# Meeting a Helical Surface: Mutating an Antibody Against CBG26759

The surface this antibody covers is mostly helix, rich in aromatic and positively charged side chains, with a strand and a loop at its edge. It belongs to protein CBG26759 from the nematode *Caenorhabditis briggsae*. Everything here, structures and outcomes alike, is computed rather than measured, and whether any version really binds is unknown.

Target sequence: MRPWFLLLLFIVAFSIANAQNEEYRKMTMWIIERQLFWLKVAIKENNYPQIVRLFNFKGAENVTGVIEEYKNVEFHVKTLEFRSTIRKNLIEGYLNTVNLLTKERRQYAVFLQRSAKSTTDWQIWMRLMSGPLDRTTPSPKI

Starting antibody, heavy chain (HC) and light chain (LC): VH: EVQLVESGGGLVQPGGSLRLSCAASGFTIEEYAIHWVRQAPGKGLEWVAAIGNGFGSTYYADSVKGRFTISADTSKNTAYLQMNSLRAEDTAVYYCSREGPHGYFGVWGQGTLVTVSS VL: DIQMTQSPSSLSASVGDRVTITCRASQDIYKSLAWYQQKPGKAPKLLIYSASKLQSGVPSRFSGSRSGTDFTLTISSLQPEDFATYYCQQSSYYPPTFGQGTKVEIK

Predicted structure:
Amino acid sequence: MRPWFLLLLFIVAFSIANAQNEEYRKMTMWIIERQLFWLKVAIKENNYPQIVRLFNFKGAENVTGVIEEYKNVEFHVKTLEFRSTIRKNLIEGYLNTVNLLTKERRQYAVFLQRSAKSTTDWQIWMRLMSGPLDRTTPSPKI
Amino acid sequence: EVQLVESGGGLVQPGGSLRLSCAASGFTIEEYAIHWVRQAPGKGLEWVAAIGNGFGSTYYADSVKGRFTISADTSKNTAYLQMNSLRAEDTAVYYCSREGPHGYFGVWGQGTLVTVSS
Amino acid sequence: DIQMTQSPSSLSASVGDRVTITCRASQDIYKSLAWYQQKPGKAPKLLIYSASKLQSGVPSRFSGSRSGTDFTLTISSLQPEDFATYYCQQSSYYPPTFGQGTKVEIK
């Protein structure tokens, strides 16, 4: 008797925790989709000031480098993986991409930091994951 | 000029279906997030559904999940809200709007009235 | 969902009065809060975005401020055309949510 009801309690608690994690994932996905969308619009329009507002360069502002790295890139957000959703000011994840001209596939570590500089309240930066780097144009100081 | 125009509202019986249209001009609808927001008579604003953010993702309020479907037709530059299994509480003016960079609704249509009544 | 609680639900004021409307978020939404004005029979119109930034074409008598999860819309000198219902809306998290509205009546 005691083992059955303990197992049932665990199953119910596990299901509740998974539902809460899925809600945090959905909320976080919404933020990342909006950030990537507005970054793509700014790149398409060559809107240098807006790219500076949306992108965290971590150093010298190489806007041309950001445009060249991402202008022909398709972001595969449906395969996005998150590391954690419990941080209020930082979102971390992994994002797959395809270059629409070369068909090259890449994976980036993605970081969104809350920032007063940004029109979206966030700045994004991306770091190419380990692998062959000879075919990549690096994002500035990432 | 950026504009949105809703159409397709009308009187429908409970359990019925209706399809709303949101025709866009001045921008390409599939490149932006389009939202439906409704307002029951004498009541406040309620978010209903969204499509887009350039990724084709769809989002729904819990009150309409499984009954409503948001879609877009790029050849017509038009978003749609297919409403099935309509209920009296779905009676409202339905607005479409375009999301801005902070998730704000800067562009609205003038709305289309849906009345669900026997 | 993030609940947005507006107060007051309605108010009456005279032309020239300073009017203040408040909106409280049920959790931290940073500065991702907009204010809308809606006149009868019309679509909402964006007034304030990012808590305190004035939308283009909106009169400067409108302003917004933030203190933690408390947000304020202020009309510094109420005009006859400001008769309307005002809504706050958070956009920090899915789903976007609105306050219940504040009806401003001009005496």
């Amino acid at each position: 008797m005691r083992p059955w009801f303990l197992l049932l309690l665990f199953i119910v608690a596990f299901s509740i925790a998974n539902a809460q994690n899925e809600e945090y994932r959905k909320m976080t996905m919404w933020i990342i989709e909006r950030q990537l969308f507005w970054l793509k619009v700014a790149i398409k329009e060559n809107n240098y000031p807006q790219i500076v507002r949306l992108f965290n360069f971590k150093g010298a502002e190489n806007v041309t480098g950001v445009i060249e790295e991402y202008k022909n890139v398709e972001f595969h957000v449906k395969t996005l993986e998150f590391r954690s959703t419990i941080r209020k000011n930082l979102i971390e994840g992994y994002l797959n991409t395809v270059n629409l001209l070369t068909k090259e596939r890449r994976q980036y570590a993605v970081f969104l930091q809350r920032s007063a500089k940004s029109t979206t309240d966030w700045q994004i930066w991306m770091r190419l994951m380990s692998g062959p780097l000879d075919r990549t144009t690096p994002s500035p100081k990432i | 000029e950026v504009q949105l125009v809703e159409s397709g509202g009308g009187l429908v019986q409970p359990g019925g279906s209706l399809r709303l249209s949101c025709a866009a001009s001045g921008f390409t609808i599939e490149e932006y997030a389009i939202h439906w927001v409704r307002q029951a008579p004498g009541k406040g604003l309620e978010w209903v559904a969204a499509i887009g953010n350039g990724f084709g993702s769809t989002y729904y309020a819990d009150s309409v999940k499984g009954r409503f479907t948001i879609s877009a037709d790029t050849s017509k530059n038009t978003a749609y809200l297919q409403m099935n299994s309509l209920r009296a509480e779905d009676t409202a003016v339905y607005y479409c709007s375009r999301e801005g960079p902070h998730g704000y609704f800067g562009v609205w249509g003038q709305g289309t009235l849906v009345t669900v009544s026997s | 969902d993030i609940q947005m609680t507006q107060s007051p639900s309605s108010l009456s004021a005279s032309v020239g009065d300073r009017v203040t409307i408040t909106c409280r978020a049920s959790q931290d939404i940073y500065k991702s809060l907009a204010w809308y004005q809606q006149k009868p029979g019309k679509a909402p119109k964006l007034l304030i975005y990012s808590a305190s930034k004035l939308q283009s074409g909106v009169p400067s008598r409108f302003s917004g401020s933030r203190s933690g999860t408390d947000f304020t819309l202020t009309i510094s000198s109420l005009q006859p055309e400001d008769f309307a219902t005002y809504y706050c809306q958070q956009s920090s998290y899915y789903p976007p949510t609105f306050g219940q509205g504040t009806k401003v009546e001009i005496k």

Residues are numbered sequentially along each chain. In the starting model, HC F55 sits against target E33, L36, F37 and V77, HC E99 forms a salt bridge with R34, and HC P101 rests on W38. LC Y94 lies on W30, while LC Y30 and S32 meet R114 and D121. Each round mutates the running best, which is replaced only by a variant predicted to bind better.

## 1. LC Y to L at position 30

LC Y30, in CDR-L1, lies against target R114 and D121. The mutation swaps its aromatic ring and hydroxyl for a smaller, wholly nonpolar side chain. What verdict describes the predicted effect on binding?

Improvement. L30 joins the running best. It still touches R114 and D121, and LC S92 gains a hydrogen bond to D121. A compact nonpolar side chain probably suits this spot well enough without the ring.

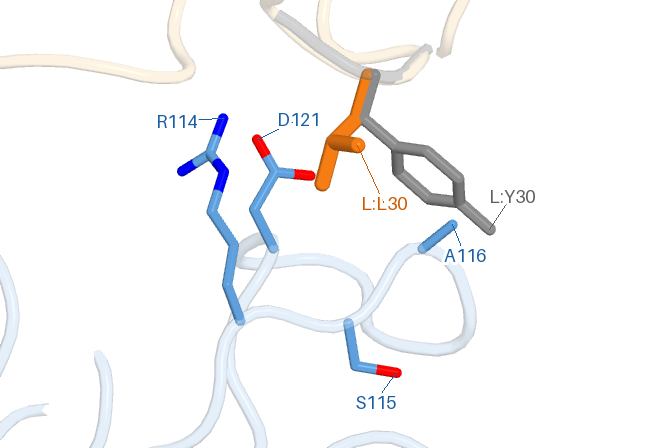
LC Y to L at position 30, near target R114, S115, A116 and D121; old side chain gray, new one orange, target residues blue. Each close-up shows one of several predicted models, with close polar atoms joined by dashes; the text counts only contacts that most of the models share.

## 2. HC F to L at position 55, with LC Y to K at position 94

HC F55, in CDR-H2, covers target E33, L36, F37 and V77. LC Y94, in CDR-L3, lies on K26 and W30. Both aromatic rings go. Which is predicted to bind the target more tightly, the double mutant or the running best?

The running best, by a wide margin, so it stays. The model finds no trustworthy placement for either new side chain, leaving no contacts to read. Losing two aromatic surfaces is a plausible cause, but this round can't divide the blame.

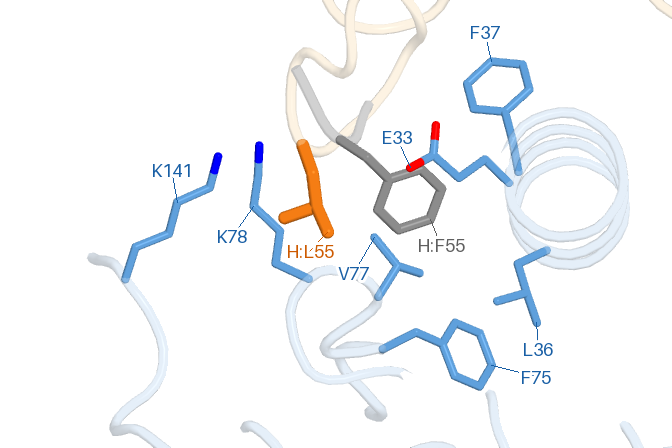
HC F to L at position 55, the variant laid onto the earlier design's pose, near target E33, L36, F37, F75, V77, K78 and K141.

## 3. LC Y to E at position 94

Now LC Y94 changes alone, again from its place on target K26 and W30. Glutamate brings a negative charge close to the positive K26. What's the verdict?

Unfavourable: binding is predicted to be far weaker, and the running best is unchanged. Again the new side chain has no reliable modelled position. The likely lesson is that opposite charge near K26 doesn't make up for the lost aromatic surface over W30.

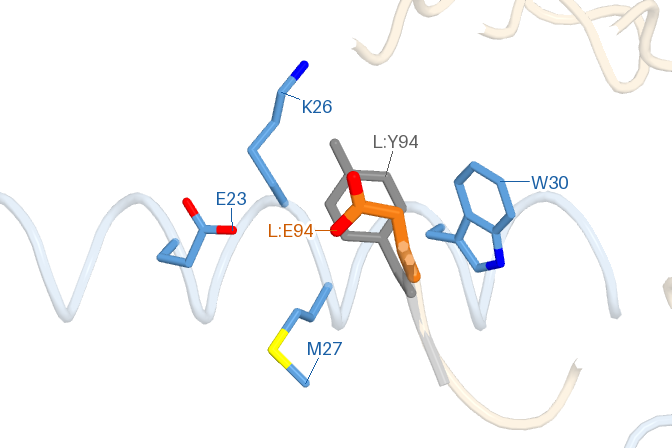
LC Y to E at position 94, near target E23, K26, M27 and W30.

## 4. HC H to G at position 102, with LC L to Y at position 30

HC H102, in CDR-H3, rests on target T119; glycine removes its side chain. LC L30, against R114 and D121, returns to tyrosine. Would this pair be a step backward?

Yes, predicted binding worsens, and the pair is dropped. G102 only grazes R34, T119 and T120. Y30 keeps its old contacts, and its side chain adds a hydrogen bond to the backbone of A116. The missing histidine side chain may leave T119 poorly covered, though the two mutations' shares can't be separated.

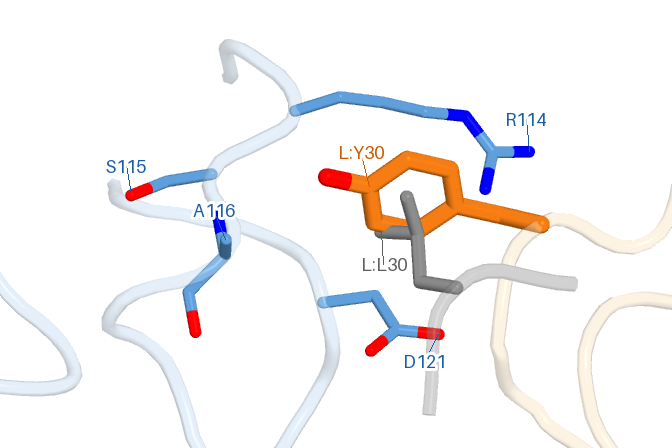
LC L to Y at position 30, near target R114, S115, A116 and D121.

## 5. LC L to Q at position 30

LC L30 still sits against target R114 and D121. Glutamine is of similar size but polar. How is binding predicted to change?

Decline, and a large one. The running best keeps its leucine. The model can't place Q30 with confidence, so its contacts are unknown. Since the sizes are similar, polarity is the likelier problem.

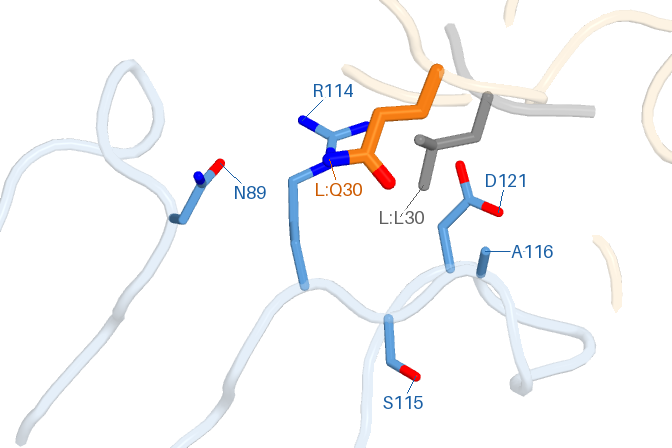
LC L to Q at position 30, near target N89, R114, S115, A116 and D121.

## 6. HC G to I at position 52, with LC L to Y at position 30

HC G52, in CDR-H2, has no steady contact with the target; isoleucine gives it a bulky nonpolar side chain. LC L30, on target R114 and D121, becomes tyrosine once more. Does the double mutant or the running best come out as the tighter predicted binder?

Neither; they look equivalent, and the running best stays. I52 reaches F37, and Y30 again bonds through its side chain to the backbone of A116. Meanwhile HC N53 lets go of R34 and F37, and LC S92 loses its hydrogen bond to R114. Gains and losses may simply cancel.

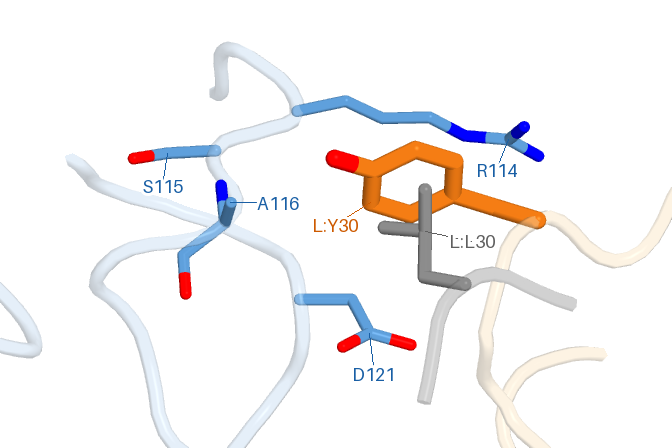
LC L to Y at position 30, near target R114, S115, A116 and D121.

## 7. HC G to L at position 103, with LC S to G at position 92

HC G103, in CDR-H3, just brushes target R34. LC S92, in CDR-L3, hydrogen-bonds to R114 and D121, which glycine, lacking a side chain, can't do in the same way. What's the verdict on the exchange?

Favourable: binding is predicted to improve, and both mutations enter the running best. L103 now rests on R34 and T120, while G92 makes only slight contact with W30, I31 and R34. LC D28 forms a salt bridge with R114, and HC E99 gains a hydrogen bond to W38. The larger nonpolar side chain at 103 may help by covering more surface, but the credit is shared.

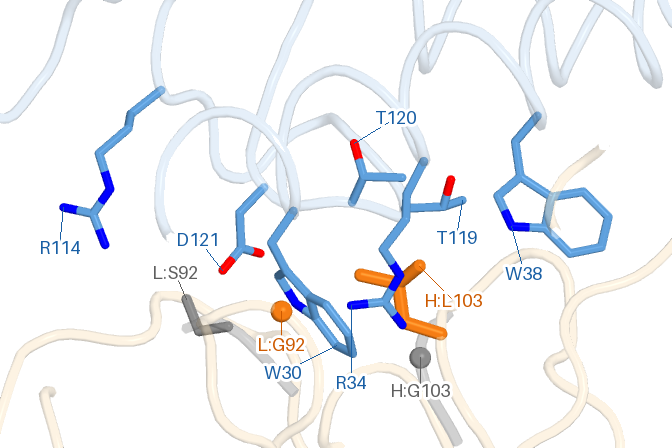
LC S to G at position 92 and HC G to L at position 103, near target W30, R34, W38, R114, T119, T120 and D121.

## 8. HC Y to F at position 32, with HC N to K at position 53

HC Y32, in CDR-H1, lies on target W38 and loses only its hydroxyl. HC N53, in CDR-H2, touches F37 and gains length and a positive charge. Would these two mutations set the binder back?

Yes, and by a lot, according to the prediction; neither is kept. F32 stays on W38, but K53 has little contact with F37, and HC F55 loses L36 and V77. Lysine's charge may sit badly in a neighbourhood that includes R34, though no round tests it alone.

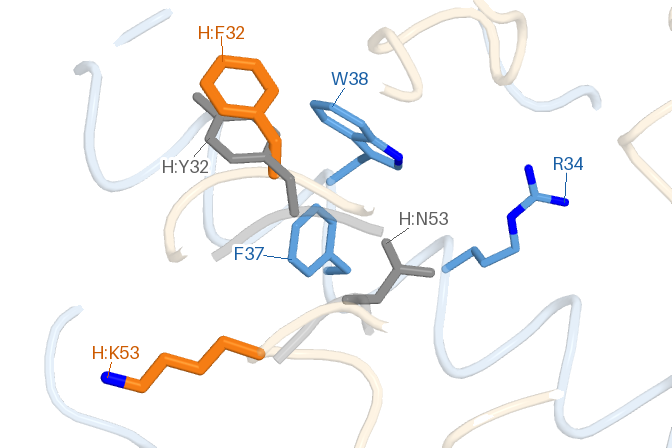
HC Y to F at position 32 and HC N to K at position 53, near target R34, F37 and W38.

## 9. HC P to I at position 101

HC P101, in CDR-H3, rests on target W38, and its backbone hydrogen-bonds to T119. Isoleucine is bulkier and still nonpolar. Which verdict fits the predicted change in binding?

Decline. Proline stays in the running best. I101 keeps W38 and adds Q50, but the backbone bond to T119 disappears, as does LC S91's hydrogen bond to R34. The added nonpolar contact probably doesn't repay those losses.

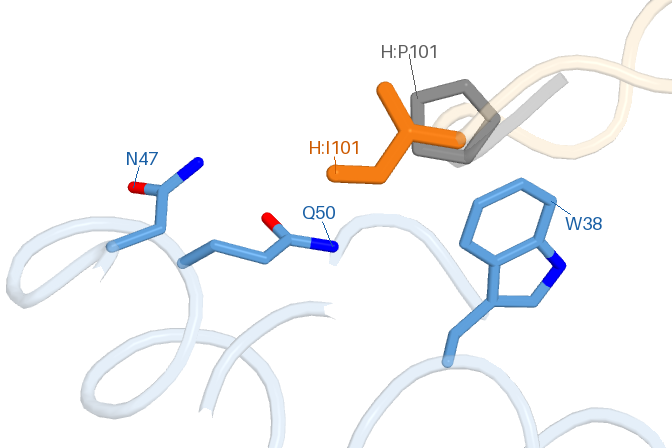
HC P to I at position 101, near target W38, N47 and Q50.

## 10. LC L to N at position 30, with LC P to E at position 96

LC L30 touches target R114 and D121; LC P96, in CDR-L3, lies on W30. Both nonpolar residues become polar, one of them charged. Set against the running best, which is predicted to hold the target more tightly?

The running best does, so both mutations are dropped. Yet the new contacts look attractive: N30 hydrogen-bonds to D121, and E96 forms a salt bridge with R34 while still touching W30. The backbone bonds from LC D28 to R114 and LC S91 to W30 are lost. The contacts don't settle the matter; the cost of burying polar groups may contribute.

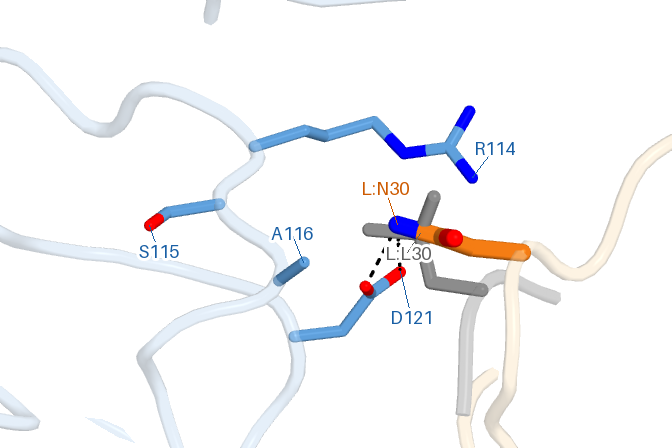
LC L to N at position 30, near target R114, S115, A116 and D121.

## 11. HC E to L at position 31, with LC Y to D at position 93

HC E31, in CDR-H1, forms a salt bridge with target K44. LC Y93, in CDR-L3, lies on I31 and hydrogen-bonds to R114 and D121. What's the verdict on replacing both?

Unfavourable, with far weaker binding predicted, and the running best stands. L31 finds F37, but D93 hardly meets M27. The salt bridges from HC E99 to R34 and LC D28 to R114 vanish too. Aspartate is probably too small and too polar to replace tyrosine over I31, though L31 may share the blame.

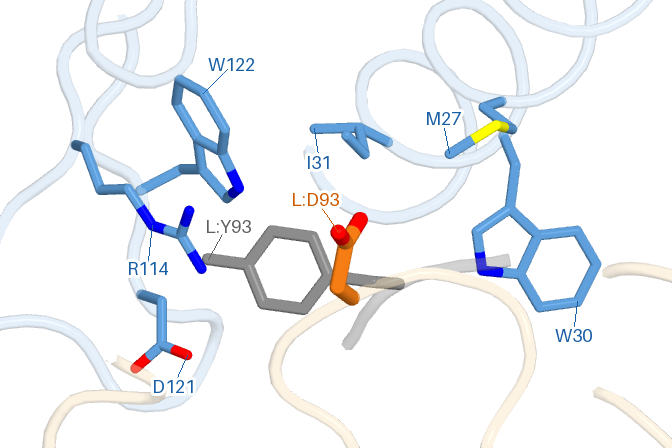
LC Y to D at position 93, near target M27, W30, I31, R114, D121 and W122.

## 12. HC G to I at position 52

HC G52 still has no steady target contact. This time isoleucine arrives alone. Is it a step backward for the binder?

No, more like standing still: predicted binding is about the same, and glycine remains. I52 lies against R34 and F37, but HC N53 gives up F37. One nonpolar contact may merely be standing in for another.

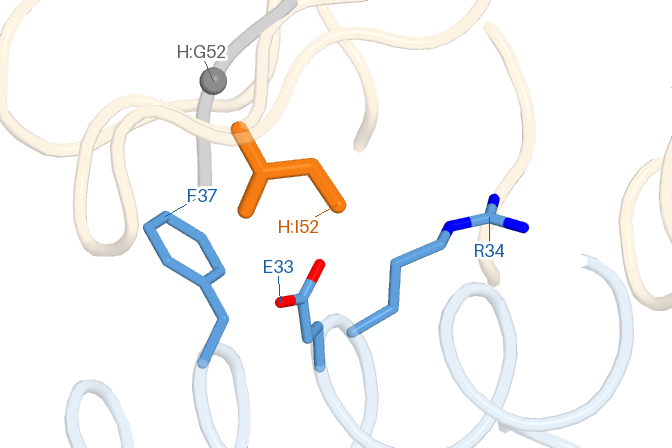
HC G to I at position 52, near target E33, R34 and F37.

## 13. HC E to T at position 30, with HC A to I at position 33

Neither HC E30 nor HC A33, both in CDR-H1, makes steady contact with the target. One loses a negative charge; the other gains nonpolar bulk. What verdict sums up the predicted effect?

Improvement. Both mutations are carried forward. I33 now touches R34, F37 and W38, while T30 only skims F37. HC Y59 gains a side-chain hydrogen bond to the backbone of M29, although HC Y32 leaves W38. Nonpolar bulk beside F37 and W38 is the likelier source of the gain, but the pair isn't separated.

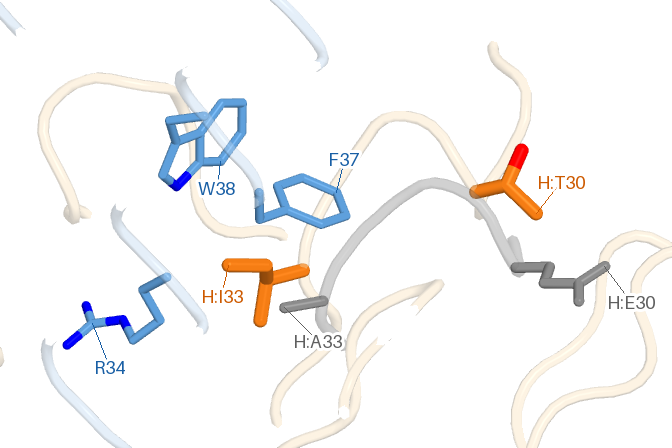
HC A to I at position 33 and HC E to T at position 30, near target R34, F37 and W38.

## 14. HC I to M at position 33, with HC S to T at position 57

HC I33 sits on target R34, F37 and W38. HC S57, in CDR-H2, lightly touches E33. Both replacements are somewhat larger. Which is the tighter predicted binder, this variant or the running best?

The running best, which therefore keeps I33 and S57. T57 gains a hydrogen bond to E33, but M33 touches W30 and R34 instead of F37 and W38, and HC G56 loses its backbone bond to E33. Methionine is nonpolar too, so the shape of the side chain may matter here.

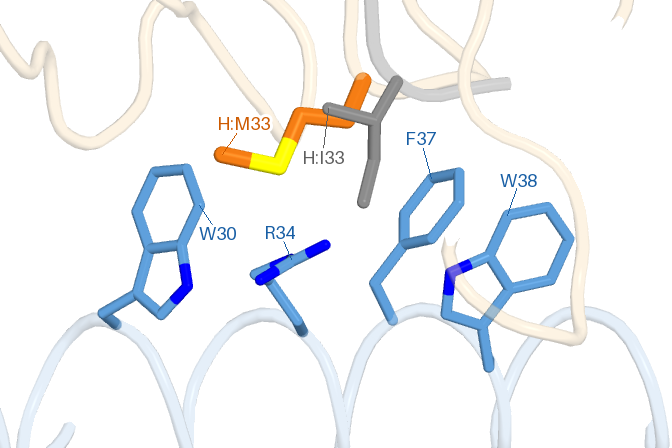
HC I to M at position 33, near target W30, R34, F37 and W38.

## 15. HC E to R at position 31, with LC P to L at position 96

HC E31 now has only light contact with target F37, W38, V41 and K44; arginine reverses its charge. LC P96 rests on W30. What's the verdict on this pair?

Neutral. Binding is predicted to be unchanged, and the running best stays. R31 lies near K44, a like charge, but forms a salt bridge with E45. L96 makes only slight contact with W30 and R34. Attraction to E45 may offset repulsion from K44.

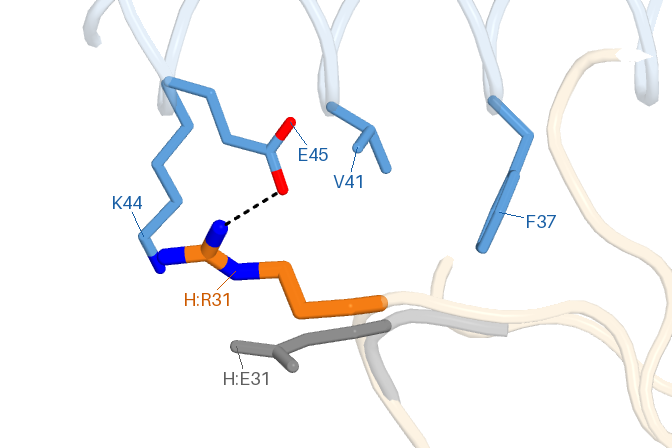
HC E to R at position 31, near target F37, V41, K44 and E45.

## 16. HC S to G at position 57, with LC L to A at position 30

HC S57 lightly touches target E33, and LC L30 lies on R114 and D121. Both side chains shrink. Does the binder slip backward?

No, the prediction has it holding level, and neither mutation is adopted. G57 still brushes E33, and A30 still meets R114 and D121. Even a small nonpolar side chain appears to be enough at LC 30.

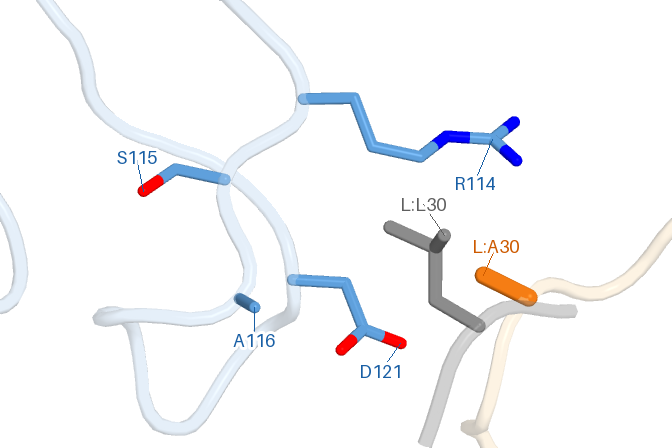
LC L to A at position 30, near target R114, S115, A116 and D121.

## 17. HC L to I at position 103, with LC Y to S at position 94

HC L103 rests on target T120; isoleucine is its close relative. LC Y94 covers K26, M27 and W30, and serine is far smaller. What happens to predicted binding?

Decline. The running best is kept. I103 touches R34 and T120, but S94 retains only W30, and HC I33 and F55 both lose R34. The missing aromatic surface at LC 94 is a likely cause, with some part for I103 not excluded.

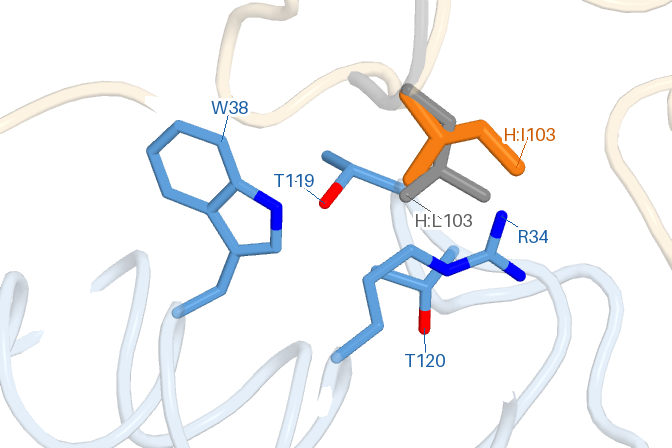
HC L to I at position 103, near target R34, W38, T119 and T120.

## The design that emerges

The overall best is the design from round 13, predicted to bind far better than the starting antibody. It carries T30, I33 and L103 in HC, and L30 and G92 in LC.

Final antibody, HC and LC: VH: EVQLVESGGGLVQPGGSLRLSCAASGFTITEYIIHWVRQAPGKGLEWVAAIGNGFGSTYYADSVKGRFTISADTSKNTAYLQMNSLRAEDTAVYYCSREGPHLYFGVWGQGTLVTVSS VL: DIQMTQSPSSLSASVGDRVTITCRASQDILKSLAWYQQKPGKAPKLLIYSASKLQSGVPSRFSGSRSGTDFTLTISSLQPEDFATYYCQQSGYYPPTFGQGTKVEIK

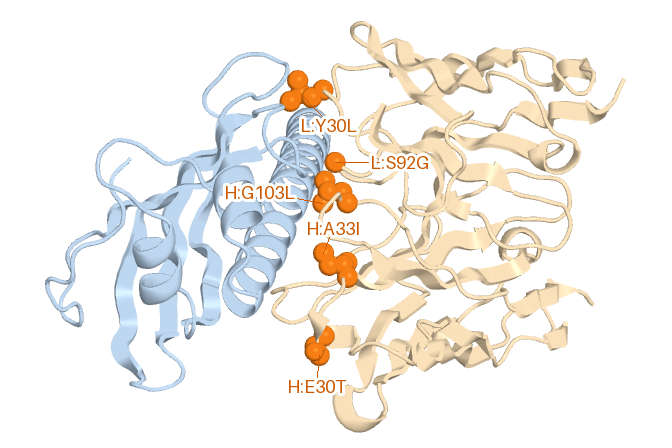
The whole final complex, target pale blue and binder pale orange, with the side chains that differ from the start as orange spheres.

## What this target wants from a binder

The predictions favor an aromatic residue at LC 94, over target W30 and K26: glutamate alone is costly there, and lysine and serine fail in company. At LC 30, beside R114 and D121, they favor a compact nonpolar side chain. Leucine beats tyrosine directly and alanine seems to match it, while glutamine is a poor choice. Tyrosine isn't ruled out, since it breaks even alongside I52.

On the heavy chain, proline at 101 is worth keeping against W38 and T119. Isoleucine at 33, near F37 and W38, and leucine at 103, near R34 and T120, look helpful, but each arrived with a partner. HC F55 and LC Y93 also deserve caution, because their replacements failed only in pairs. HC E99, which pairs with R34 in the final model, was never mutated.

Some positions look forgiving: HC 52 accepts glycine or isoleucine, and HC 57 tolerates glycine in a pair. What the predictions advise against is trading nonpolar or aromatic cover for polar groups, even when a new hydrogen bond or salt bridge appears, and, more tentatively, adding positive charge near R34.